Scientist: The target is a ferredoxin from Bacillota, and the site mixes hydrophobic side chains, charged groups and an exposed strand edge. How does a minibinder cover such a surface while giving the polar groups partners?

The target sequence is: MKTLAELEEIRKKMQSKVNIREHGSNVTRIVVGMATCGIAAGARPVLNKIAEEVAKRNLKDVIVTQTGCIGICQYEPVVEVYVPGQEKVTYVKMTPEKAVRMVNDHIVNGNVVYEYTIGAVAK

The 86-residue starting binder is: GLFVIDGYDVLDMEITKKGVAMIYKEDEYGEIYVLPFPDDEFEDLALFFEMILDELKENDLETYERSRDRVEEMIRELREWIAENQ

Predicted structure:
Amino acid sequence: MKTLAELEEIRKKMQSKVNIREHGSNVTRIVVGMATCGIAAGARPVLNKIAEEVAKRNLKDVIVTQTGCIGICQYEPVVEVYVPGQEKVTYVKMTPEKAVRMVNDHIVNGNVVYEYTIGAVAK
Amino acid sequence: GLFVIDGYDVLDMEITKKGVAMIYKEDEYGEIYVLPFPDDEFEDLALFFEMILDELKENDLETYERSRDRVEEMIRELREWIAENQ
Repeated sequence: MKTLAELEEIRKKMQSKVNIREHGSNVTRIVVGMATCGIAAGARPVLNKIAEEVAKRNLKDVIVTQTGCIGICQYEPVVEVYVPGQEKVTYVKMTPEKAVRMVNDHIVNGNVVYEYTIGAVAK
Repeated sequence: GLFVIDGYDVLDMEITKKGVAMIYKEDEYGEIYVLPFPDDEFEDLALFFEMILDELKENDLETYERSRDRVEEMIRELREWIAENQ
């Protein structure tokens, strides 16, 4: 049985995690397109894998959002990444496997995965 | 939404096959955040939802009555995951 003090500490900890994380310019954002054509192309498994990697690696200062429209259906699933101090990176034709590499290389280590970017794929 | 915390509307929760609880919340601009929690936080998260229900029951009965069934189900899902994967 937990004491009242232990329960209050849990309450504050979980509230902080839920209240998150959209502070100023210090937060990395990962945006997954979930429009109808993105969903049909497999965006849900990509979103799930990104969220799993963020959780299992305990990545702080990273938020994951979904949006209804990024506007480039021929390139779905699309993932946009906003790292503070960098220009937006747009990844296209993403898969769960590519999402793991993107989180490892770009989000954790700061190295954009150029071959997954729209600039590389559209050439 | 199920309940509001600090201006964000908590919409739902689901647990992935890999044991990550994803909480969906919406801000005032309609952006949907996906907040992932690993399975070693599931009991703390279940306790958090219980405390939210207690607070709603005392302070916002309308929200409590609207949302209690789904929130109790979320608590059950978290604890069933723990039981099945321990």

Colleague: We can compare each variant with the parent, the best design so far. All structures and binding outcomes here are predictions, with no experiment behind them.

Scientist: What does the first trial, V34I+D44K, do?

Colleague: It is predicted to be damaging. On binder strand 4, I34 keeps the backbone hydrogen bond to target V64 and also reaches T65 and Q66. In the binder's first helix, K44 gives up aspartate's salt bridge to target K13 and its contact with M14, and the binder shifts. The charge reversal is a plausible cause, though it is not isolated.

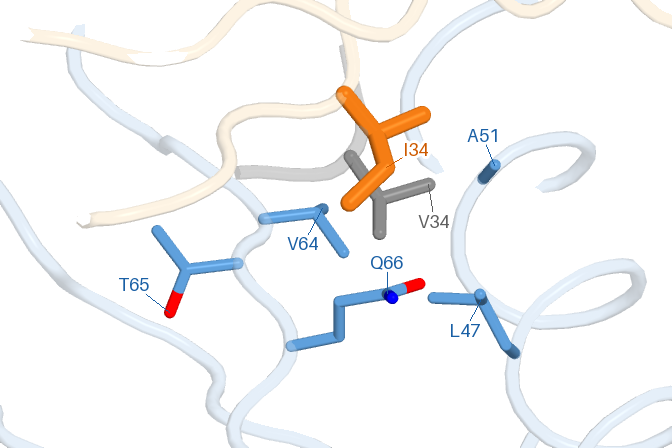
V34I near target L47, V64, T65 and Q66, with the old side chain gray, the new one orange and target residues blue. Each close-up shows one of several predicted models, with close polar atoms joined by dashes; the discussion ignores those that don't recur across predictions.

Scientist: What about M22R+D27R+E31Q?

Colleague: Predicted binding is much weaker. Binder R22 trades packing against target N48 for a hydrogen bond and sits near target R44. Binder R27 pairs with target E22 but approaches target R29, which loses its salt bridge to binder position 31. Repulsion between arginines may outweigh the new pairing.

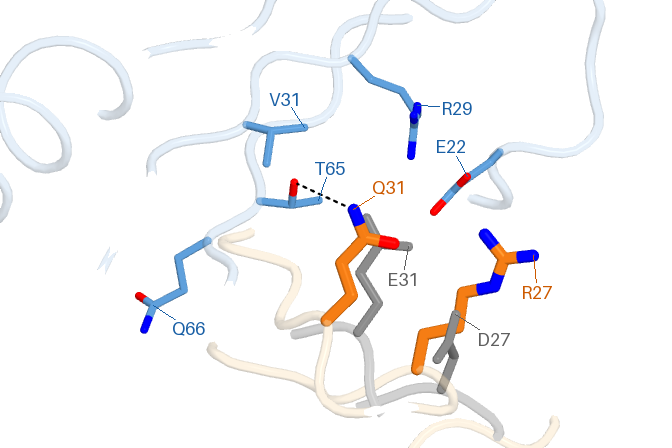
E31Q and D27R near target E22, R29 and T65.

Scientist: And K25I+I32N+I52V?

Colleague: That comes out behind in the prediction. Binder I25 cannot make lysine's hydrogen bond to the backbone of target V18, and V52 loses a glancing contact with target R11. Binder N32 keeps its contacts with target Q66. Hydrogen bonds to target N19 and T65 also disappear, so lost polar contacts may be the cost.

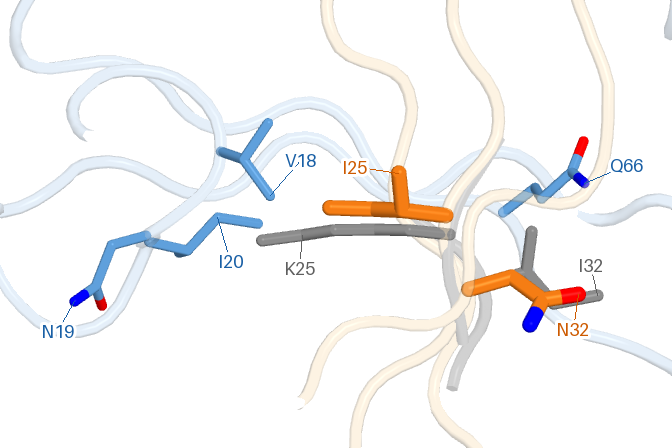
I32N and K25I near target V18, I20 and Q66.

Scientist: How does T16K fare alone?

Colleague: It is computed to be unfavorable. On binder strand 2, threonine lies against target E52 and hydrogen-bonds to it, whereas lysine only grazes E52 and N48. A short, well-placed hydroxyl seems to serve better here than a flexible opposite charge.

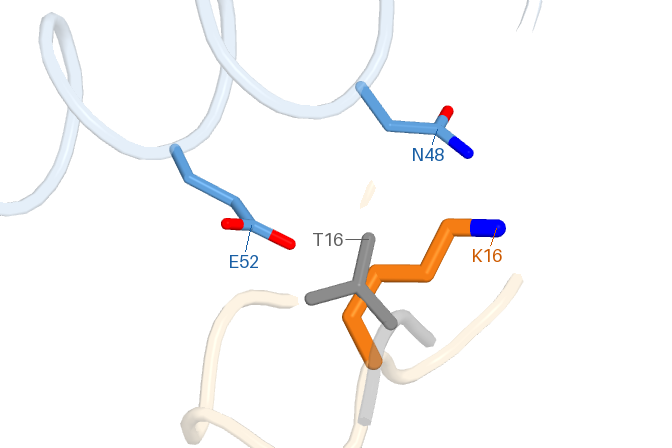
T16K beside target N48 and E52.

Scientist: What happens with F48W in the helix?

Colleague: It is predicted to be tolerated, with no clear change, so the starting design remains the parent. Either ring rests against target R11, M14, Q15 and V18. There appears to be room for tryptophan, but it finds no new partner.

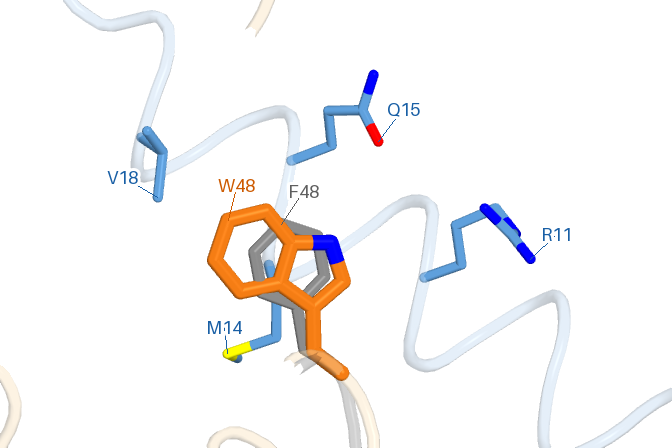
F48W against target R11, M14, Q15 and V18.

Scientist: What about Y24F+L47W?

Colleague: The pair is predicted to be advantageous and becomes the parent. On binder strand 3, F24 exchanges tyrosine's hydrogen bond to target R44 for packing against target L47 and Q66. Binder W47 meets target K2, L7 and I10, as leucine does, with a broader surface. Either mutation could improve the packing.

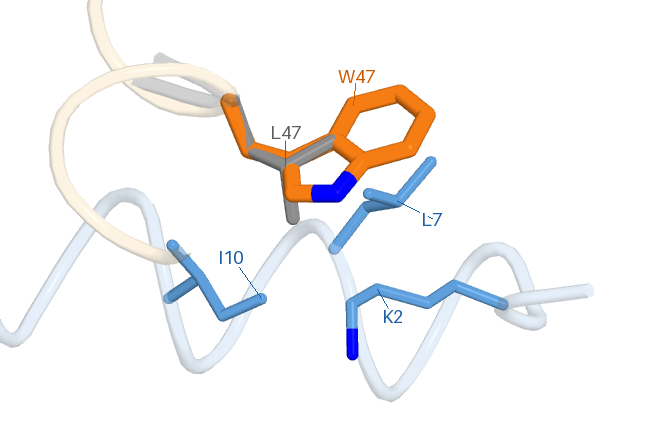
Binder L47W beside target K2, L7 and I10.

Scientist: And F24N on that parent?

Colleague: It is predicted to bind far more weakly. The small polar amide loses target L47 and only brushes Q66. This suggests that the ring's coverage matters, without settling which mutation drives the preceding gain.

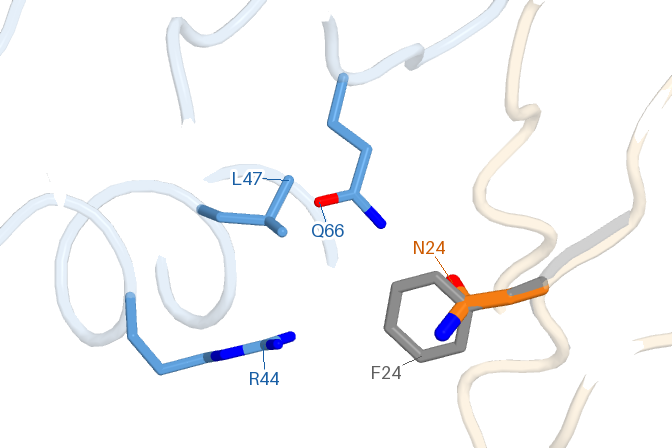
F24N near target R44, L47 and Q66.

Scientist: What does K18G do in the loop?

Colleague: Predicted binding is stronger, and the mutation is carried forward. Glycine preserves the backbone hydrogen bonds to target E52 and K56 while dropping lysine's packing against E52. The contacts alone don't explain the gain; perhaps glycine eases the turn.

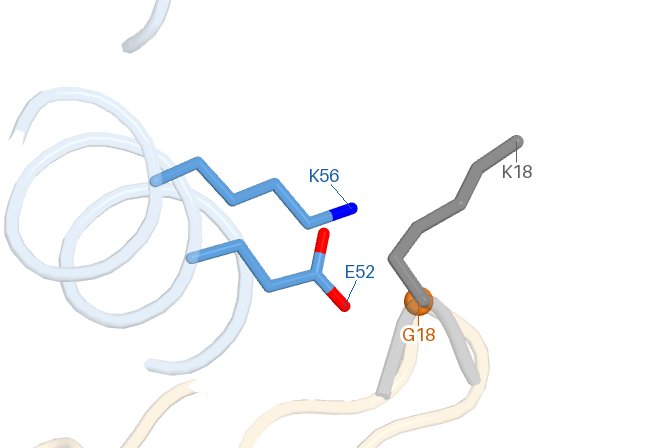
K18G beside target E52 and K56.

Scientist: How about I5V+I32K?

Colleague: Predicted binding is essentially unchanged, and the parent stays. Binder V5 still touches target Q15. Binder K32 loses packing against target Q66 but retains the hydrogen bond between their backbones, which may be this position's main contribution.

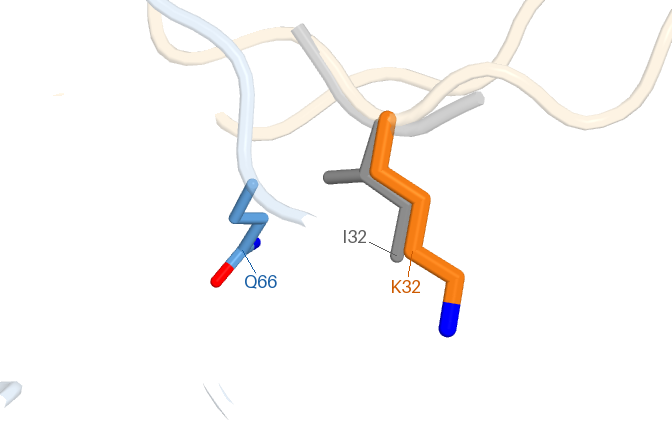
I32K beside target Q66.

Scientist: And the trial with F24L+E55D?

Colleague: It is computed to be strongly unfavorable, with no reliable binding arrangement to inspect. In the parent, binder F24 contacts target R44, L47 and Q66, and E55 forms a salt bridge with target R11. Both replacements are shorter and might fail to reach, despite their similar chemistry.

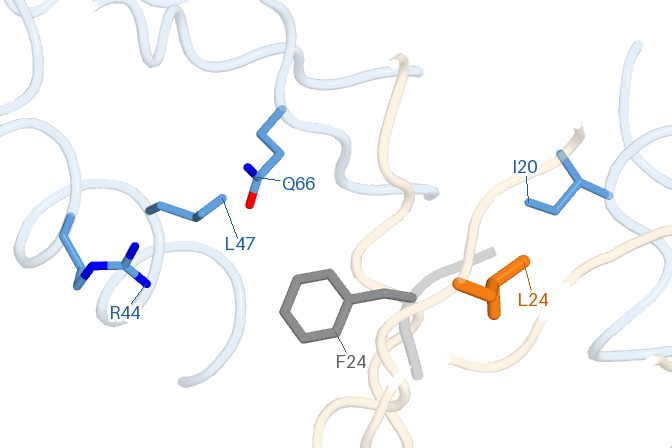
F24L with target I20, R44, L47 and Q66.

Scientist: What about I5S+E31R+L35I?

Colleague: This comes out ahead in the prediction and is the new parent. Binder S5 hydrogen-bonds to target Q15, where isoleucine only packs. Position 31 switches its salt bridge from target R29 to E22, and binder I35 covers target I20 as well as V18. Binder Y8 and Y33 also gain contact with I20. The benefit may be shared among these changes.

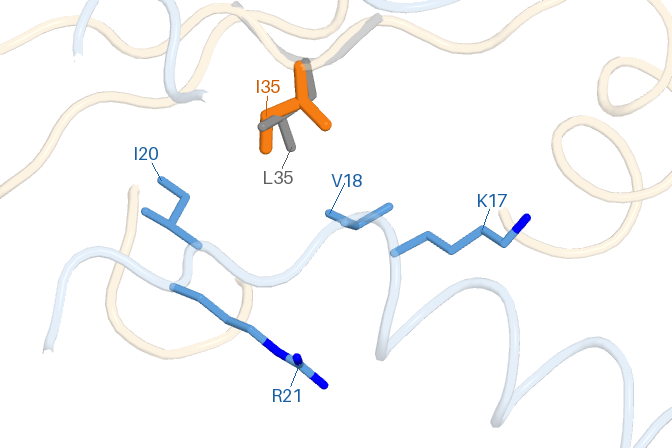
L35I near target K17, V18, I20 and R21.

Scientist: How does L45Y fare?

Colleague: It is predicted to be severely damaging, and the binder cannot be placed with confidence. In the parent's helix, leucine sits against target M14. Tyrosine's bulk and hydroxyl may fit poorly there or disturb the binder's own packing.

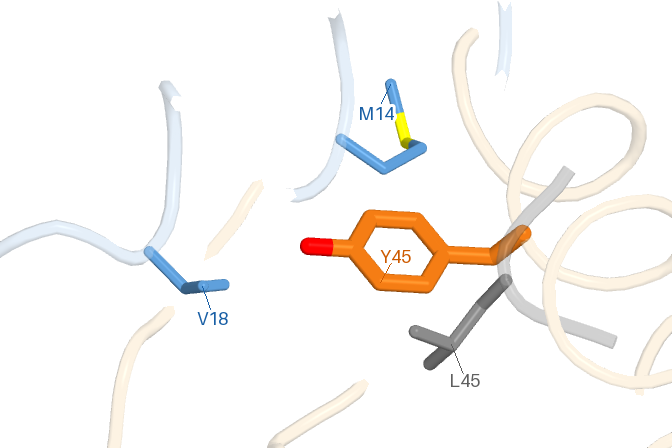
L45Y with target M14 and V18.

Scientist: And I35M+P36D+E43W?

Colleague: That falls far behind in the prediction, again without a dependable complex. The parent's P36 nestles against target A51, V54 and A55, a nonpolar patch where aspartate would probably be costly to bury. But methionine may also upset packing against target V18 and I20, and tryptophan replaces a glutamate that just skims target K2, so the cause stays open.

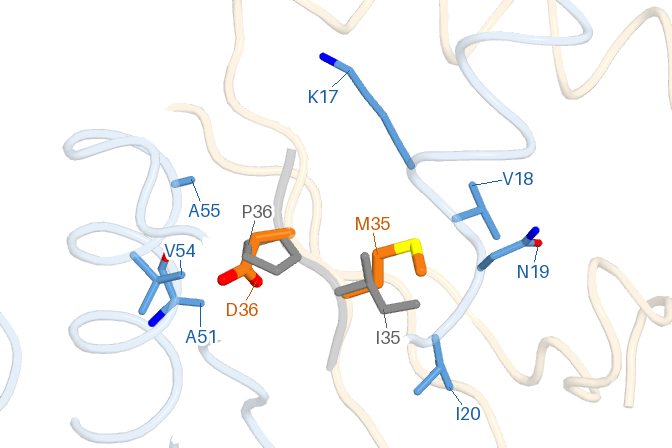
P36D and I35M, laid onto the parent's pose, near target V18, I20, A51, V54 and A55.

Scientist: What does D6W do?

Colleague: The variant is predicted to bind more weakly. Tryptophan in this binder loop keeps contact with target N19 and adds packing and a hydrogen bond to Q15. However, binder I35 and F48 lose target V18, and binder Y8 loses target I20. The local gain seems to come at the expense of neighboring hydrophobic contacts.

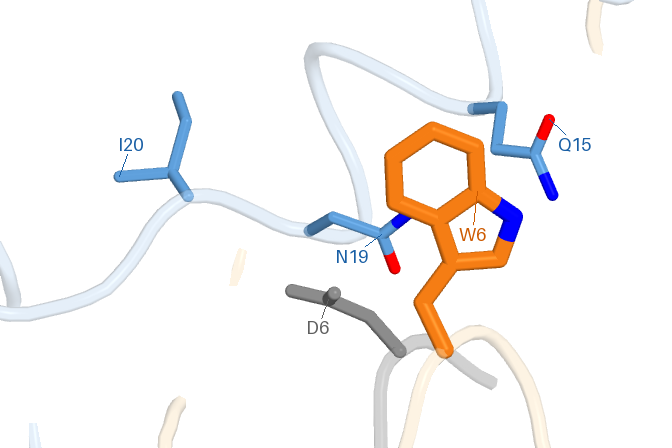
D6W near target Q15, N19 and I20.

Scientist: How about S5L+Y33E+F48Y?

Colleague: It is computed to be unfavorable. Binder Y33 spans target I20, E22, I63 and T65 and hydrogen-bonds to E22, while glutamate retains only I63. Binder L5 swaps the hydrogen bond to target Q15 for contact with V18, which binder Y48 no longer reaches. Losing the ring at 33 plausibly contributes.

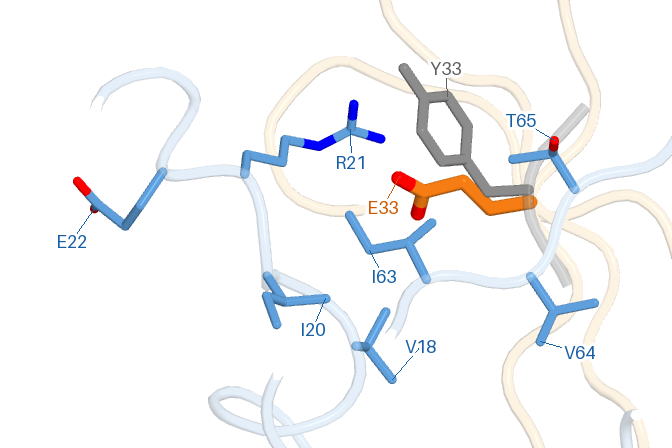
Y33E near target I20, E22, I63 and T65.

Scientist: And S5V+D6N?

Colleague: Predicted binding is weaker. Binder V5 touches target Q15 without serine's hydrogen bond, and N6 stays against target N19. Binder Y8 moves from target I20 to R21, while binder Y33 loses I20 and its hydrogen bond to target E22. These indirect changes may matter too.

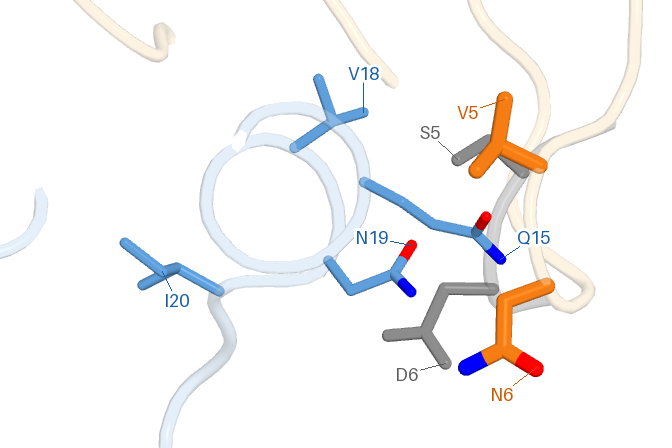
S5V and D6N near target Q15, V18, N19 and I20.

Scientist: Which design is best overall?

Colleague: The one carrying I5S+K18G+Y24F+E31R+L35I+L47W. It is predicted to bind much more tightly than the start, with a confidently modelled interface.

Its sequence is: GLFVSDGYDVLDMEITKGGVAMIFKEDEYGRIYVIPFPDDEFEDLAWFFEMILDELKENDLETYERSRDRVEEMIRELREWIAENQ

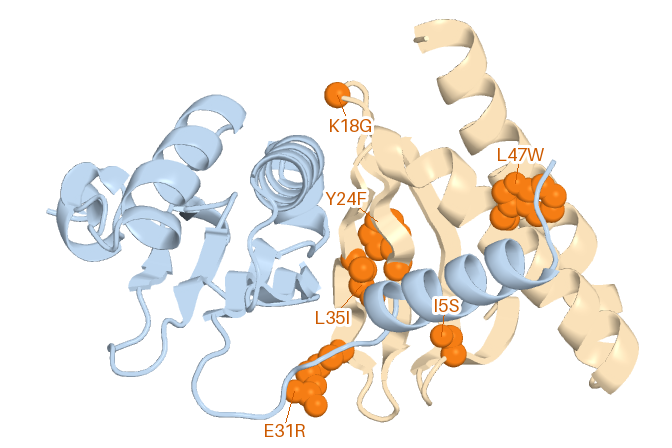
The whole final complex, with the target pale blue, the binder pale orange and side chains that differ from the start as orange spheres.

Scientist: So what does this target want from a binder?

Colleague: The predictions favor a strand whose backbone at 32 and 34 pairs with target Q66 and V64, surrounded by fitted side chains: F24 by target Q66, Y33 and I35 over target I20, and P36 on the patch around target V54. Along the binder helix, they favor leucine at 45, a large hydrophobe at 47 and phenylalanine or tryptophan at 48, covering the target helix around L7 and M14.

The favored design also has glycine at 18, short hydroxyl side chains at 5 and 16 for target Q15 and E52, and R31, D44 and E55 opposite target E22, K13 and R11, though several of these are only assessed in combination. The predictions argue against losing the ring at 24 or adding bulky aromatics at 6 or 45 and, less directly, against putting charge on the nonpolar patch or positive side chains near target K13, R29 and R44.